The target is an extradiol ring-cleavage dioxygenase from Actinomycetota, or possibly one domain of it. Its binding site combines several helices with the N-terminal stretch and a short loop, and the binder is an antibody Fv.

Target sequence: MSLDRFNPDLAVHRLVQELKRDRILREEFERDPAAVAERSGLSAAEVAAIRGRDFKALFELGMHPFLLGQLSRLIFGTTEGTATSAAAEALVASLRGEDAPAS

Starting antibody: VH: QVQLVQSGAEVKKPGSSVKVSCKASGYTITRYDMHWVRQAPGQGLEWIGYIFPRLGSLEYNQKFKDKATITADESTNTAYMELSSLRSEDTAVYYCARGEDGDDYWGQGTLVTVSS VL: DIQMTQSPSTLSASVGDRVTITCSASSSVFFLHWYQQKPGKAPKLLIYTASNLQSGVPARFSGSGSGTEFTLTISSLQPDDFATYYCHQMLFPPLTFGQGTKVEVK

Here is the predicted structure of the unmutated complex.
């Protein structure tokens, strides 16, 4: 028994690939991830999860774990080692079901 | 039944190349990530890279980015890894593996021996 | 890159012993897996995502830990358990393995 949670058609998968190849878009994403996600055609659920840094929600929507890891670094800024550490902690905390958004 | 069957052992001279195949049955290889892992004699496991054709994703461990080329052929349901400019240090068993939570599918391994 | 460091590198044990192997990550990980490998064979998954026992694996195997520190425990070592064990993180490429822990007869 393995229920296939993975959804290859989830729009965030394409956004991650676009962000990897487009530095200007990546910089815009770092400043306002939800705005970029919305205009990139992501669903309301995807946009809300990105806004709230709710990586568990993205995982449950069917996001592939490797791209989820890349997304966390993109949200926290890929050029900073400290941001990479913070990204890892936030991603892992969210996947464990810990409340990432305190606000 | 998911099964991964790799091509047979190879003996190669330094400077040549080798292409290892990994034929999948029981599923369509483009819908899952396929990993390549190596193990030199008496050594541990090293991750080489993966391909995920459905997502357009291909990543290499930087150690191997100039050594290995990973591809997949949907029409034959077969993944490949080519090793170029072989050296004696490339002597190892090479595995293909399908990664997924709760699933564990490995090929039987392909020994590549590089010697004069 | 996330470094995965196992301890010990080699462990001598007798049948019936409780065996504990640790895995330390240089930063937080989540999809942490434990593999068993016997000579001439492909690795076999034992524990996935730190603590979930893979189907068909004996209940004497268990995993624990989170964040950066993880443990594989064999509650009562059996003859079939003499093998090399690897931890593996599958979230942040490069998807690194620990260096391995060989459990051998003593």
């Amino acid at each position: 028994m393995s229920l296939d949670r993975f959804n290859p058609d989830l729009a965030v998968h394409r956004l991650v690939q676009e962000l990897k190849r487009d530095r200007i878009l990546r910089e815009e994403f770092e400043r306002d991830p939800a705005a970029v996600a919305e205009r990139s055609g992501l669903s309301a659920a995807e946009v809300a999860a990105i806004r709230g840094r709710d990586f568990k929600a993205l995982f449950e929507l069917g996001m592939h774990p490797f791209l989820l890891g890349q997304l966390s670094r993109l949200i926290f800024g890929t050029t900073e080692g400290t941001a990479t550490s913070a990204a890892a902690e936030a991603l892992v905390a969210s996947l464990r079901g810990e409340d990432a958004p305190a606000s | 039944q998911v099964q991964l069957v790799q091509s047979g052992a190879e003996v190669k001279k330094p400077g040549s190349s080798v292409k290892v195949s990994c034929k999948a049955s029981g599923y369509t290889i483009t819908r899952y990530d396929m990993h390549w892992v190596r193990q030199a004699p008496g050594q541990g496991l090293e991750w080489i890279g993966y391909i995920f054709p459905r997502l357009g994703s291909l990543e290499y461990n930087q150690k191997f980015k100039d050594k290995a080329t990973i591809t997949a052929d949907e029409s034959t349901n077969t993944a490949y890894m080519e090793l170029s400019s072989l050296r004696s240090e490339d002597t190892a068993v090479y595995y293909c593996a399908r990664g997924e939570d709760g699933d564990d599918y490995w090929g039987q391994g392909t020994l590549v021996t590089v010697s004069s | 890159d996330i470094q995965m460091t196992q301890s010990p590198s080699t462990l001598s044990a007798s049948v019936g012993d409780r065996v504990t192997i640790t895995c330390s990550a240089s930063s937080s990980v989540f999809f942490l897996h434990w593999y068993q490998q016997k000579p001439g064979k492909a690795p076999k998954l034992l524990i996935y995502t730190a603590s979930n026992l893979q189907s068909g694996v004996p209940a004497r195997f268990s995993g624990s830990g989170s964040g950066t520190e993880f443990t594989l425990t064999i509650s009562s070592l059996q003859p079939d358990d003499f093998a090399t064990y690897y931890c593996h993180q599958m979230l942040f490429p490069p998807l690194t393995f620990g260096q391995g822990t060989k459990v051998e007869v003593k």

Every structure and outcome here is computed rather than measured, so the binding effects may be mistaken. Numbering runs sequentially along each chain, and residues without a heavy-chain or light-chain label belong to the target.

At the outset, heavy-chain CDR-H2 faces Phe6, Pro8, Asp9 and His13, both antibody chains surround Phe66, and the light chain lies along the helix bearing Ala88 to Arg96. Each candidate is compared with the baseline, the best design so far.

## Glutamate and tryptophan

How does heavy-chain L55E + light-chain F92W alter the interaction? It is predicted to diminish it.

Heavy-chain Leu55 rests against Phe6, Pro8, His13, His64 and Leu67. Glutamate leaves that largely nonpolar patch for Arg14 and Gln17. Light-chain Trp92 keeps the old contacts and adds Arg73 and Ala87, so the vacated patch is the likelier problem, though neither mutation is tested alone.

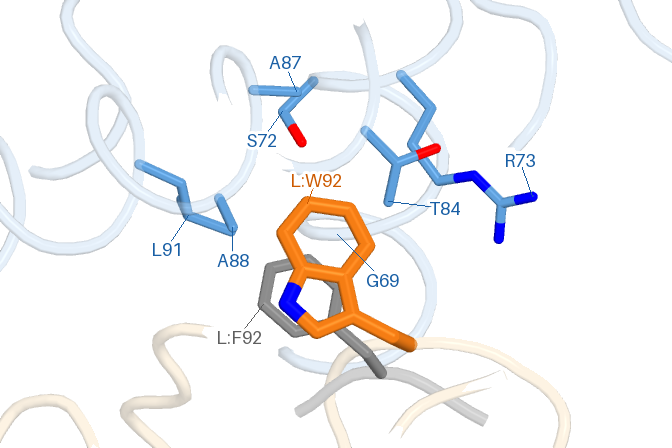
Light-chain F92W is shown near target Gly69, Arg73, Ala88 and Leu91, with the old side chain gray, the new one orange and target residues blue. Here and below, any dashes link polar atoms that lie close in one sampled model; the description keeps to bonds found in a majority of the models.

## Two light-chain loops

Does light-chain F30V + L95F compromise binding? Yes, in the model it does.

Light-chain Phe30 spans the target's Val92, Leu95 and Arg96, but the shorter valine misses Arg96. Light-chain Phe95 meets Phe66 just as leucine did. The pair seems to surrender surface without finding a new partner.

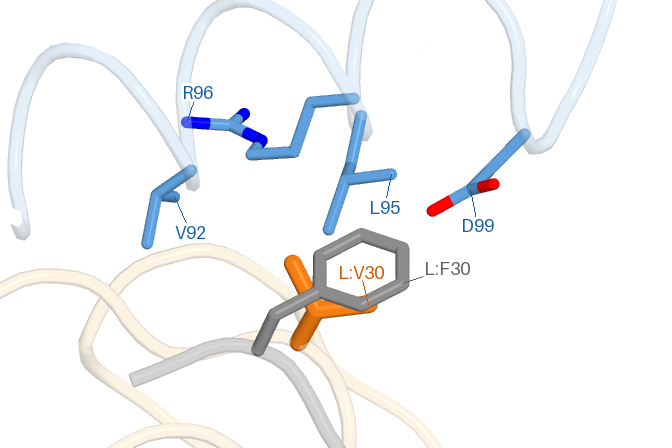
Light-chain F30V is shown beside target Val92, Leu95 and Arg96.

## Heavy-chain positions 55 and 102

Is binding enhanced by heavy-chain L55F + G102D? Yes, it is predicted to be, and this becomes the baseline.

Heavy-chain Phe55 retains Phe6, Pro8, His13 and Leu67, trades His64 for Gln17, and hydrogen-bonds to Gln17 through its backbone. Heavy-chain Asp102 bonds to the backbone of Ser2, where glycine had no steady contact. A broader nonpolar side chain and a new polar anchor could both contribute.

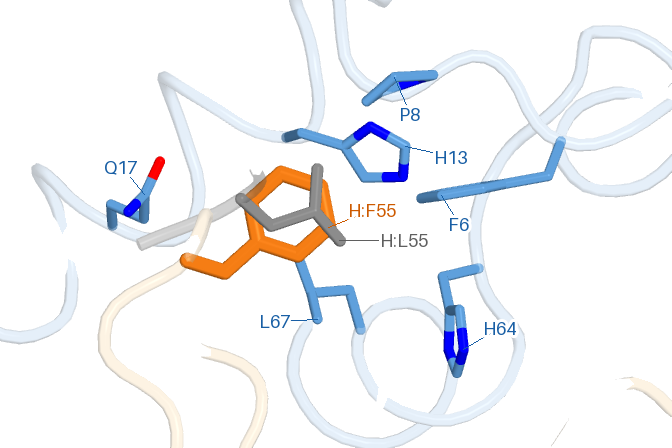
Heavy-chain L55F is shown among target Phe6, Pro8, His13, Gln17, His64 and Leu67.

## Threonine, valine and leucine

What happens if we introduce heavy-chain F52T + R54V + D102L? Predicted binding decreases.

Heavy-chain Phe52 covers Phe6 and His64, whereas threonine only grazes His64. Valine at heavy-chain 54 keeps Pro8 but cannot form arginine's salt bridge to Asp9, and heavy-chain Leu102 cannot supply the hydrogen bond to Ser2. Any of these losses might account for the decline.

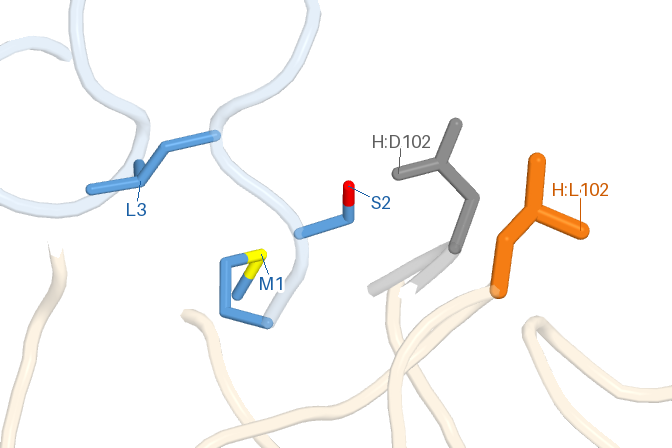
Heavy-chain D102L is shown near target Met1, Ser2 and Leu3.

## Across the heavy-chain loops

How does heavy-chain D33E + F55W + D101A change the interaction? The model has it weakening.

Heavy-chain Glu33 preserves the hydrogen bond to His64. Heavy-chain Trp55 covers the same residues as phenylalanine, exchanging the Gln17 bond for one to Pro8's backbone. Heavy-chain Ala101 still touches Met1 but loses aspartate's bond to its backbone. That loss may matter, though such similar contacts leave the cause unclear.

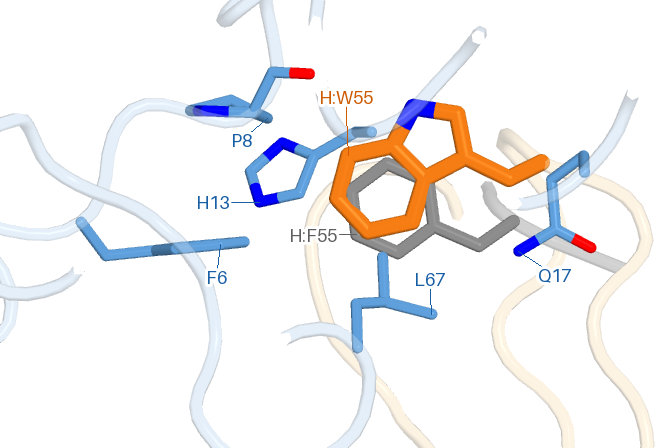
Heavy-chain F55W is shown among target Phe6, Pro8, His13, Gln17 and Leu67.

## Prolines and a serine

Does heavy-chain F55P + G56S + D101P compromise binding? Yes, the predicted loss is large.

Of the patch that heavy-chain Phe55 covered, proline keeps only His13. Heavy-chain Ser56 skims Gln17 as glycine did, and heavy-chain Pro101 gives up the bond to Met1. Uncovering the patch probably hurts, and proline's restricted backbone may also reshape CDR-H2.

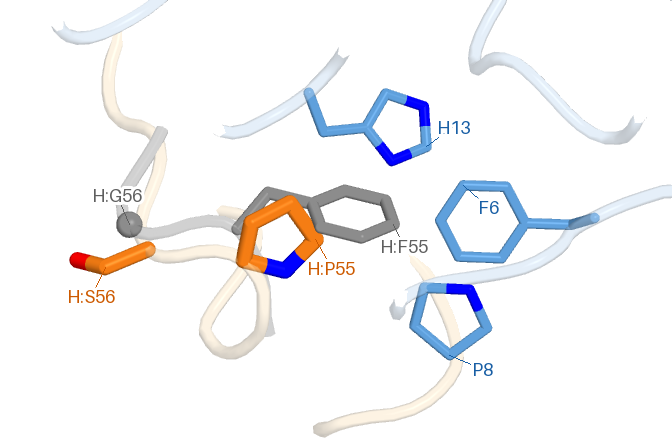
Heavy-chain F55P + G56S is shown near target Phe6, Pro8 and His13, with the old binder laid onto the new pose.

## Serine, tyrosine and leucine

Is binding enhanced by heavy-chain D33S + F55Y + light-chain M90L? No, it is expected to diminish.

Heavy-chain Ser33 stays against Phe66 but loses the His64 bond. Heavy-chain Tyr55 hydrogen-bonds to His13 and Pro8's backbone, yet no longer nestles against Phe6 or Pro8. Light-chain position 90 brushes Phe66 either way. The new hydrogen bonds may be poor compensation for the lost nonpolar contact.

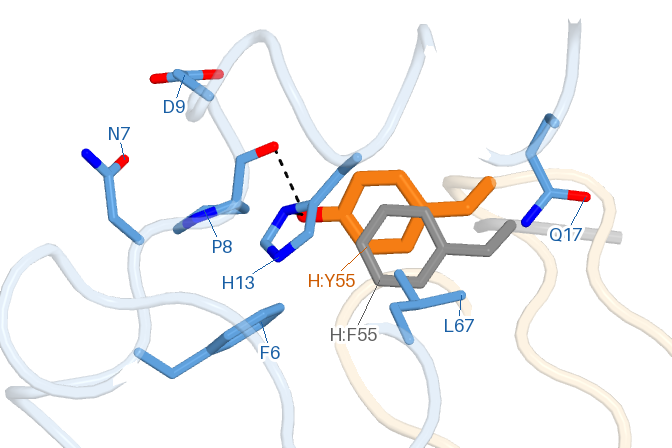
Heavy-chain F55Y is shown near target Phe6, Pro8, His13, Gln17 and Leu67.

## One mutation in each chain

What if we bring in heavy-chain Y50S + light-chain S28K? Modelled binding goes down.

Heavy-chain Tyr50 leans on Phe66, while serine makes no steady contact, and heavy-chain Asp33 and His35 lose Phe66 too. Light-chain Lys28 reaches Glu89 and Val92, where serine only skimmed Val92, but forms no salt bridge. Disturbing the enclosure around Phe66 plausibly outweighs that gain.

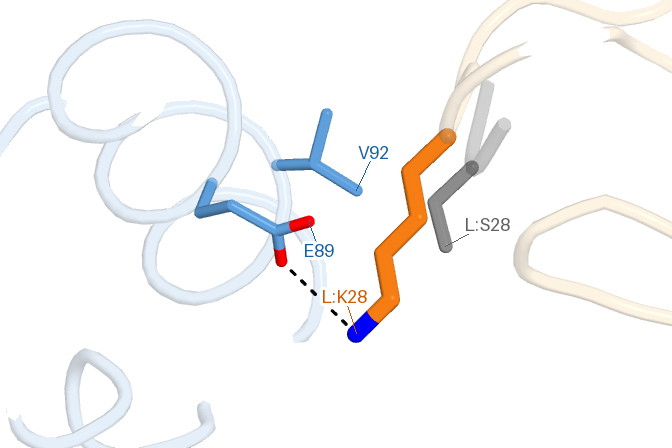
Light-chain S28K is shown beside target Glu89 and Val92.

## Aspartate, tryptophan and leucine

How does heavy-chain S57D + light-chain F31W + F92L affect the interaction? It is predicted to enhance it, and all three mutations enter the baseline.

Heavy-chain Ser57 had only glancing contacts. Aspartate forms a salt bridge with Lys20 and hydrogen bonds with Gln17 and Gln70, a natural match for a lysine flanked by amides. Nearby, heavy-chain Tyr50 gains a bond to Gln70 and heavy-chain Glu59 pairs with Lys20.

Light-chain Trp31 adds Met1 to its contacts with Phe59, Pro65 and Leu95. Light-chain Leu92 keeps Ala88 and shifts from Leu91 and Val92 to Gly69 and Arg73. Heavy-chain Asp33 loses its His64 bond. The polar network is an attractive explanation, but the credit cannot be divided.

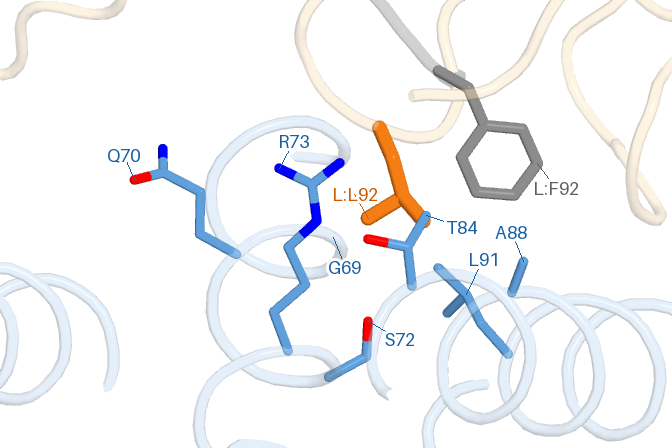
Light-chain F92L is shown near target Gly69, Arg73, Ala88 and Leu91.

## Phenylalanine and arginine

Is binding compromised by heavy-chain Y50F + light-chain P94R? Yes, and severely, according to the prediction.

Heavy-chain Phe50 still meets Phe66 but lacks the hydroxyl that bonded to Gln70, and heavy-chain Phe55 slips off Phe6 and Pro8. Light-chain position 94 has no steady target contact before or after, so any effect there is probably indirect, perhaps through the loop shape that proline maintains.

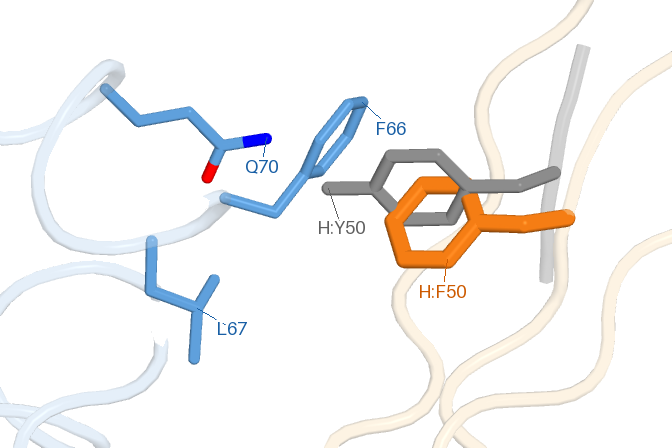
Heavy-chain Y50F is shown beside target Phe66, Leu67 and Gln70.

## CDR-L1 and CDR-L2

Does light-chain F30S + T49I enhance binding? No, predicted binding falls sharply.

In the baseline, light-chain Phe30 lies against the target's Leu95 and Arg96, and light-chain Thr49 just brushes Met1. The candidate cannot be placed reliably on the target, so its contacts are unknown. Losing the ring is a reasonable suspect, since the earlier valine candidate also fared worse.

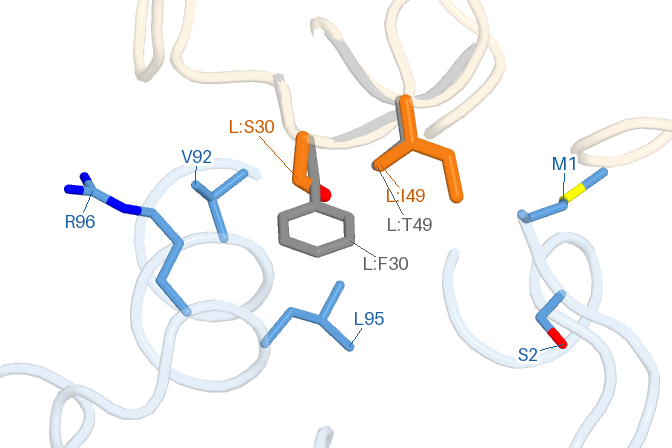
Light-chain F30S + T49I is shown near target Met1, Ser2, Val92, Leu95 and Arg96, with the candidate laid onto the baseline's pose.

## Heavy-chain 50 with CDR-L3

What becomes of binding with heavy-chain Y50G + light-chain L92F + P94S? It drops steeply in the model.

Glycine at heavy-chain 50 loses the Gln70 bond and most contact with Phe66. Light-chain Phe92 turns from Gly69 and Ala88 toward Pro65 and Phe66, with a backbone bond to Arg73, while light-chain Ser94 stays clear of the target. Heavy-chain Glu59 also loses Lys20. Both candidates altering heavy-chain Tyr50 and light-chain Pro94 together suffer badly, so their roles remain entangled.

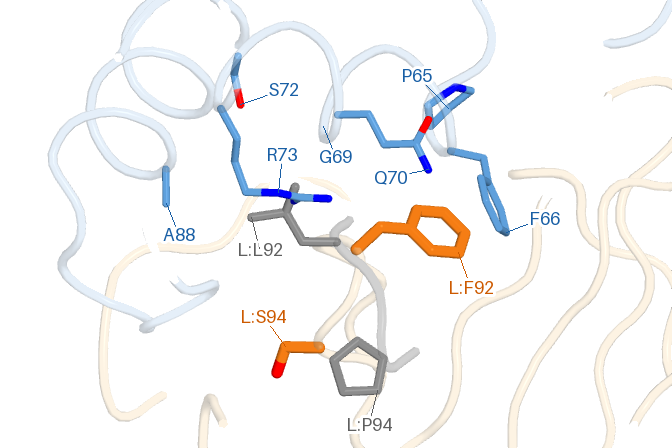
Light-chain L92F + P94S is shown near target Pro65, Phe66, Gly69, Arg73 and Ala88.

## Two serines in CDR-H1

How does heavy-chain R31S + D33S alter the interaction? The computed interaction is enhanced, and this is the new baseline.

Heavy-chain position 31 still skims Phe6, and position 33 still touches Phe66. The light chain even loses contact with Met1, so the contacts do not explain the gain. Perhaps an aspartate that no longer bonds to His64 is costly to bury beside Phe66. That would fit the earlier D33S candidate, where there was still a bond to lose, although other mutations accompanied it.

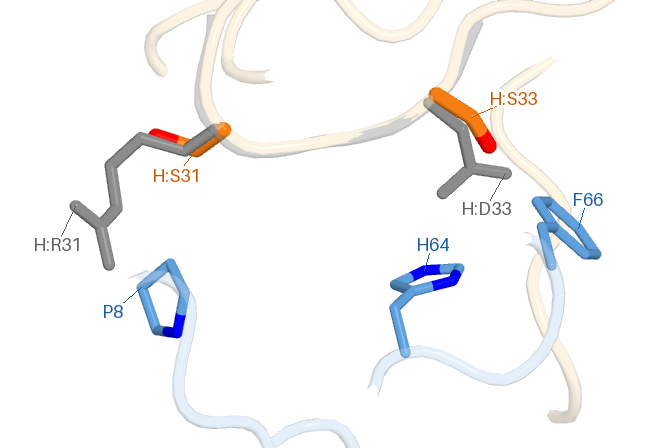
Heavy-chain R31S + D33S is shown near target Pro8, His64 and Phe66.

## Aromatics in the heavy chain

Does heavy-chain F52W + D102F compromise binding? Yes, by a wide predicted margin.

Heavy-chain Trp52 extends beyond Phe6 and His64 to Pro8, His13 and Leu67, territory that heavy-chain Phe55 already occupies. That neighbor loses Phe6, and heavy-chain Arg54 no longer rests on Pro8, which suggests crowding. Heavy-chain Phe102 meets Phe59, where aspartate had been brushing Met1 and Ser2. A residue can gain contacts at its neighbors' expense.

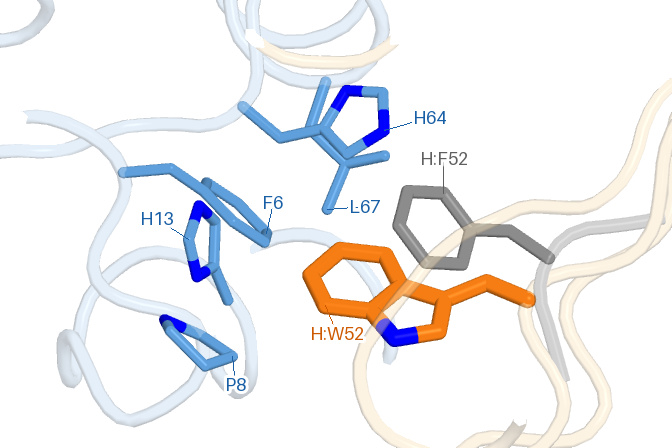
Heavy-chain F52W is shown among target Phe6, Pro8, His13, His64 and Leu67.

## Histidine and tyrosine

Is binding improved by heavy-chain Y32H + E100Y? No, it is predicted to be essentially unaltered, and the baseline stays.

Heavy-chain His32 loses tyrosine's contact with Leu3. Heavy-chain Tyr100 only grazes Met1, whereas glutamate bonded to His64 and touched Phe66. These contacts appear dispensable, or their loss is offset in some unseen way.

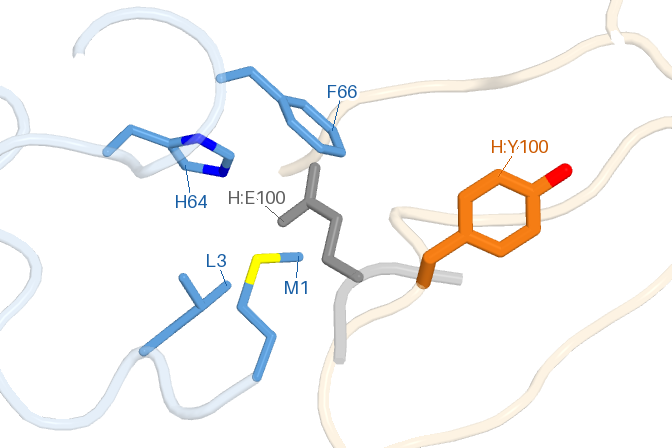
Heavy-chain E100Y is shown near target Met1, Leu3, His64 and Phe66.

## Three separate loops

What happens with heavy-chain G56D + D101P + light-chain P93T? Predicted binding stays about level, so the baseline is kept.

Heavy-chain Asp56 forms a salt bridge with Arg21, where glycine only skimmed Gln17. Light-chain Thr93 keeps the backbone bond to Arg73 and adds a side-chain bond. Heavy-chain Pro101 gives up the bond to Ser2, so gains and losses may cancel. Proline is tolerated here, which points toward CDR-H2 as the source of the earlier collapse with heavy-chain F55P + G56S + D101P.

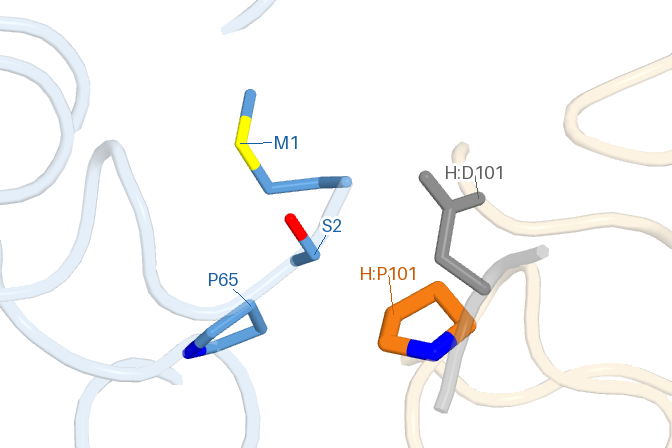
Heavy-chain D101P is shown near target Met1, Ser2 and Pro65.

## Glycine and asparagine

How does heavy-chain E59G + light-chain S28N affect the interaction? It is expected to diminish it.

Glycine removes heavy-chain Glu59's salt bridge to Lys20 and its contact with Gln70, and heavy-chain Asp57 loses its Gln17 bond. Light-chain Asn28 keeps Val92 but drops serine's hydrogen bonds to Glu89. Either polar loss could be responsible.

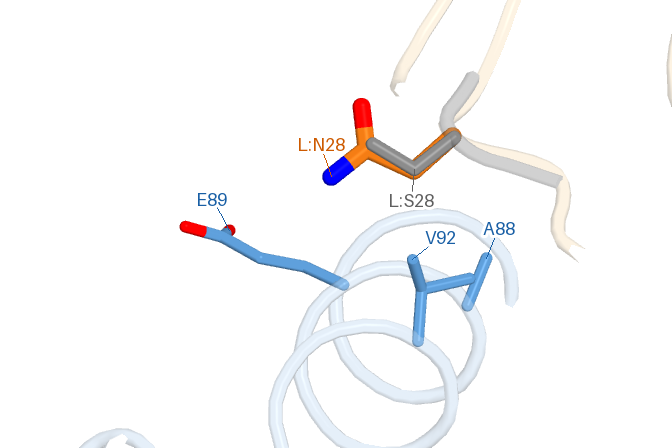
Light-chain S28N is shown beside target Ala88, Glu89 and Val92.

## What this target wants

The best design carries heavy-chain R31S + D33S + L55F + S57D + G102D and light-chain F31W + F92L. It is predicted to bind far better than the starting antibody, with a confidently modelled interface.

Final antibody: VH: QVQLVQSGAEVKKPGSSVKVSCKASGYTITSYSMHWVRQAPGQGLEWIGYIFPRFGDLEYNQKFKDKATITADESTNTAYMELSSLRSEDTAVYYCARGEDDDDYWGQGTLVTVSS VL: DIQMTQSPSTLSASVGDRVTITCSASSSVFWLHWYQQKPGKAPKLLIYTASNLQSGVPARFSGSGSGTEFTLTISSLQPDDFATYYCHQMLLPPLTFGQGTKVEVK

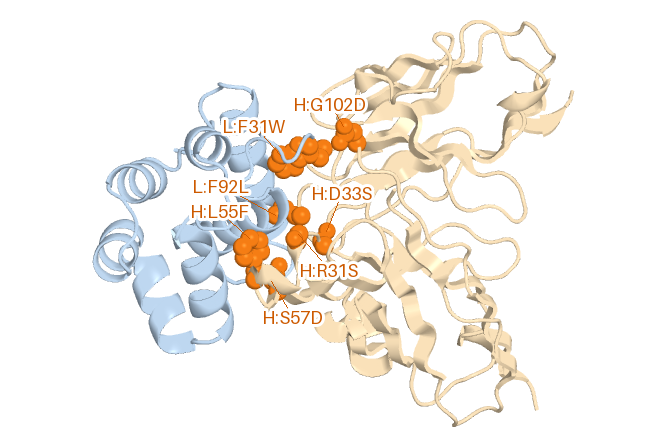
The final complex is shown with the target pale blue, the binder pale orange and side chains that differ from the start as orange spheres.

What do the predictions favor, bearing in mind that mutations always came in groups? Over Phe6, Pro8, His13, His64 and Leu67, they favor phenylalanines at heavy-chain 52 and 55, with heavy-chain Arg54 pairing with Asp9. Around Phe66, they favor heavy-chain Tyr50, which also bonds to Gln70, and a small neutral residue at heavy-chain 33. Lys20 and its neighboring glutamines suit the acids at heavy-chain 57 and 59.

Along the target's Phe59, Pro65 and Ala88 to Arg96, the predictions favor nonpolar light-chain residues, notably Phe30, Trp31 and Leu92, with light-chain Ser28 bonding to Glu89. Heavy-chain positions 32, 100 and 101 appear more forgiving.

They argue against shrinking heavy-chain Tyr50 or light-chain Phe30, placing charge or proline at heavy-chain 55, and enlarging the rings at heavy-chain 52 or 55. Light-chain Pro94 is also safest left in place, even though it makes no steady contact with the target.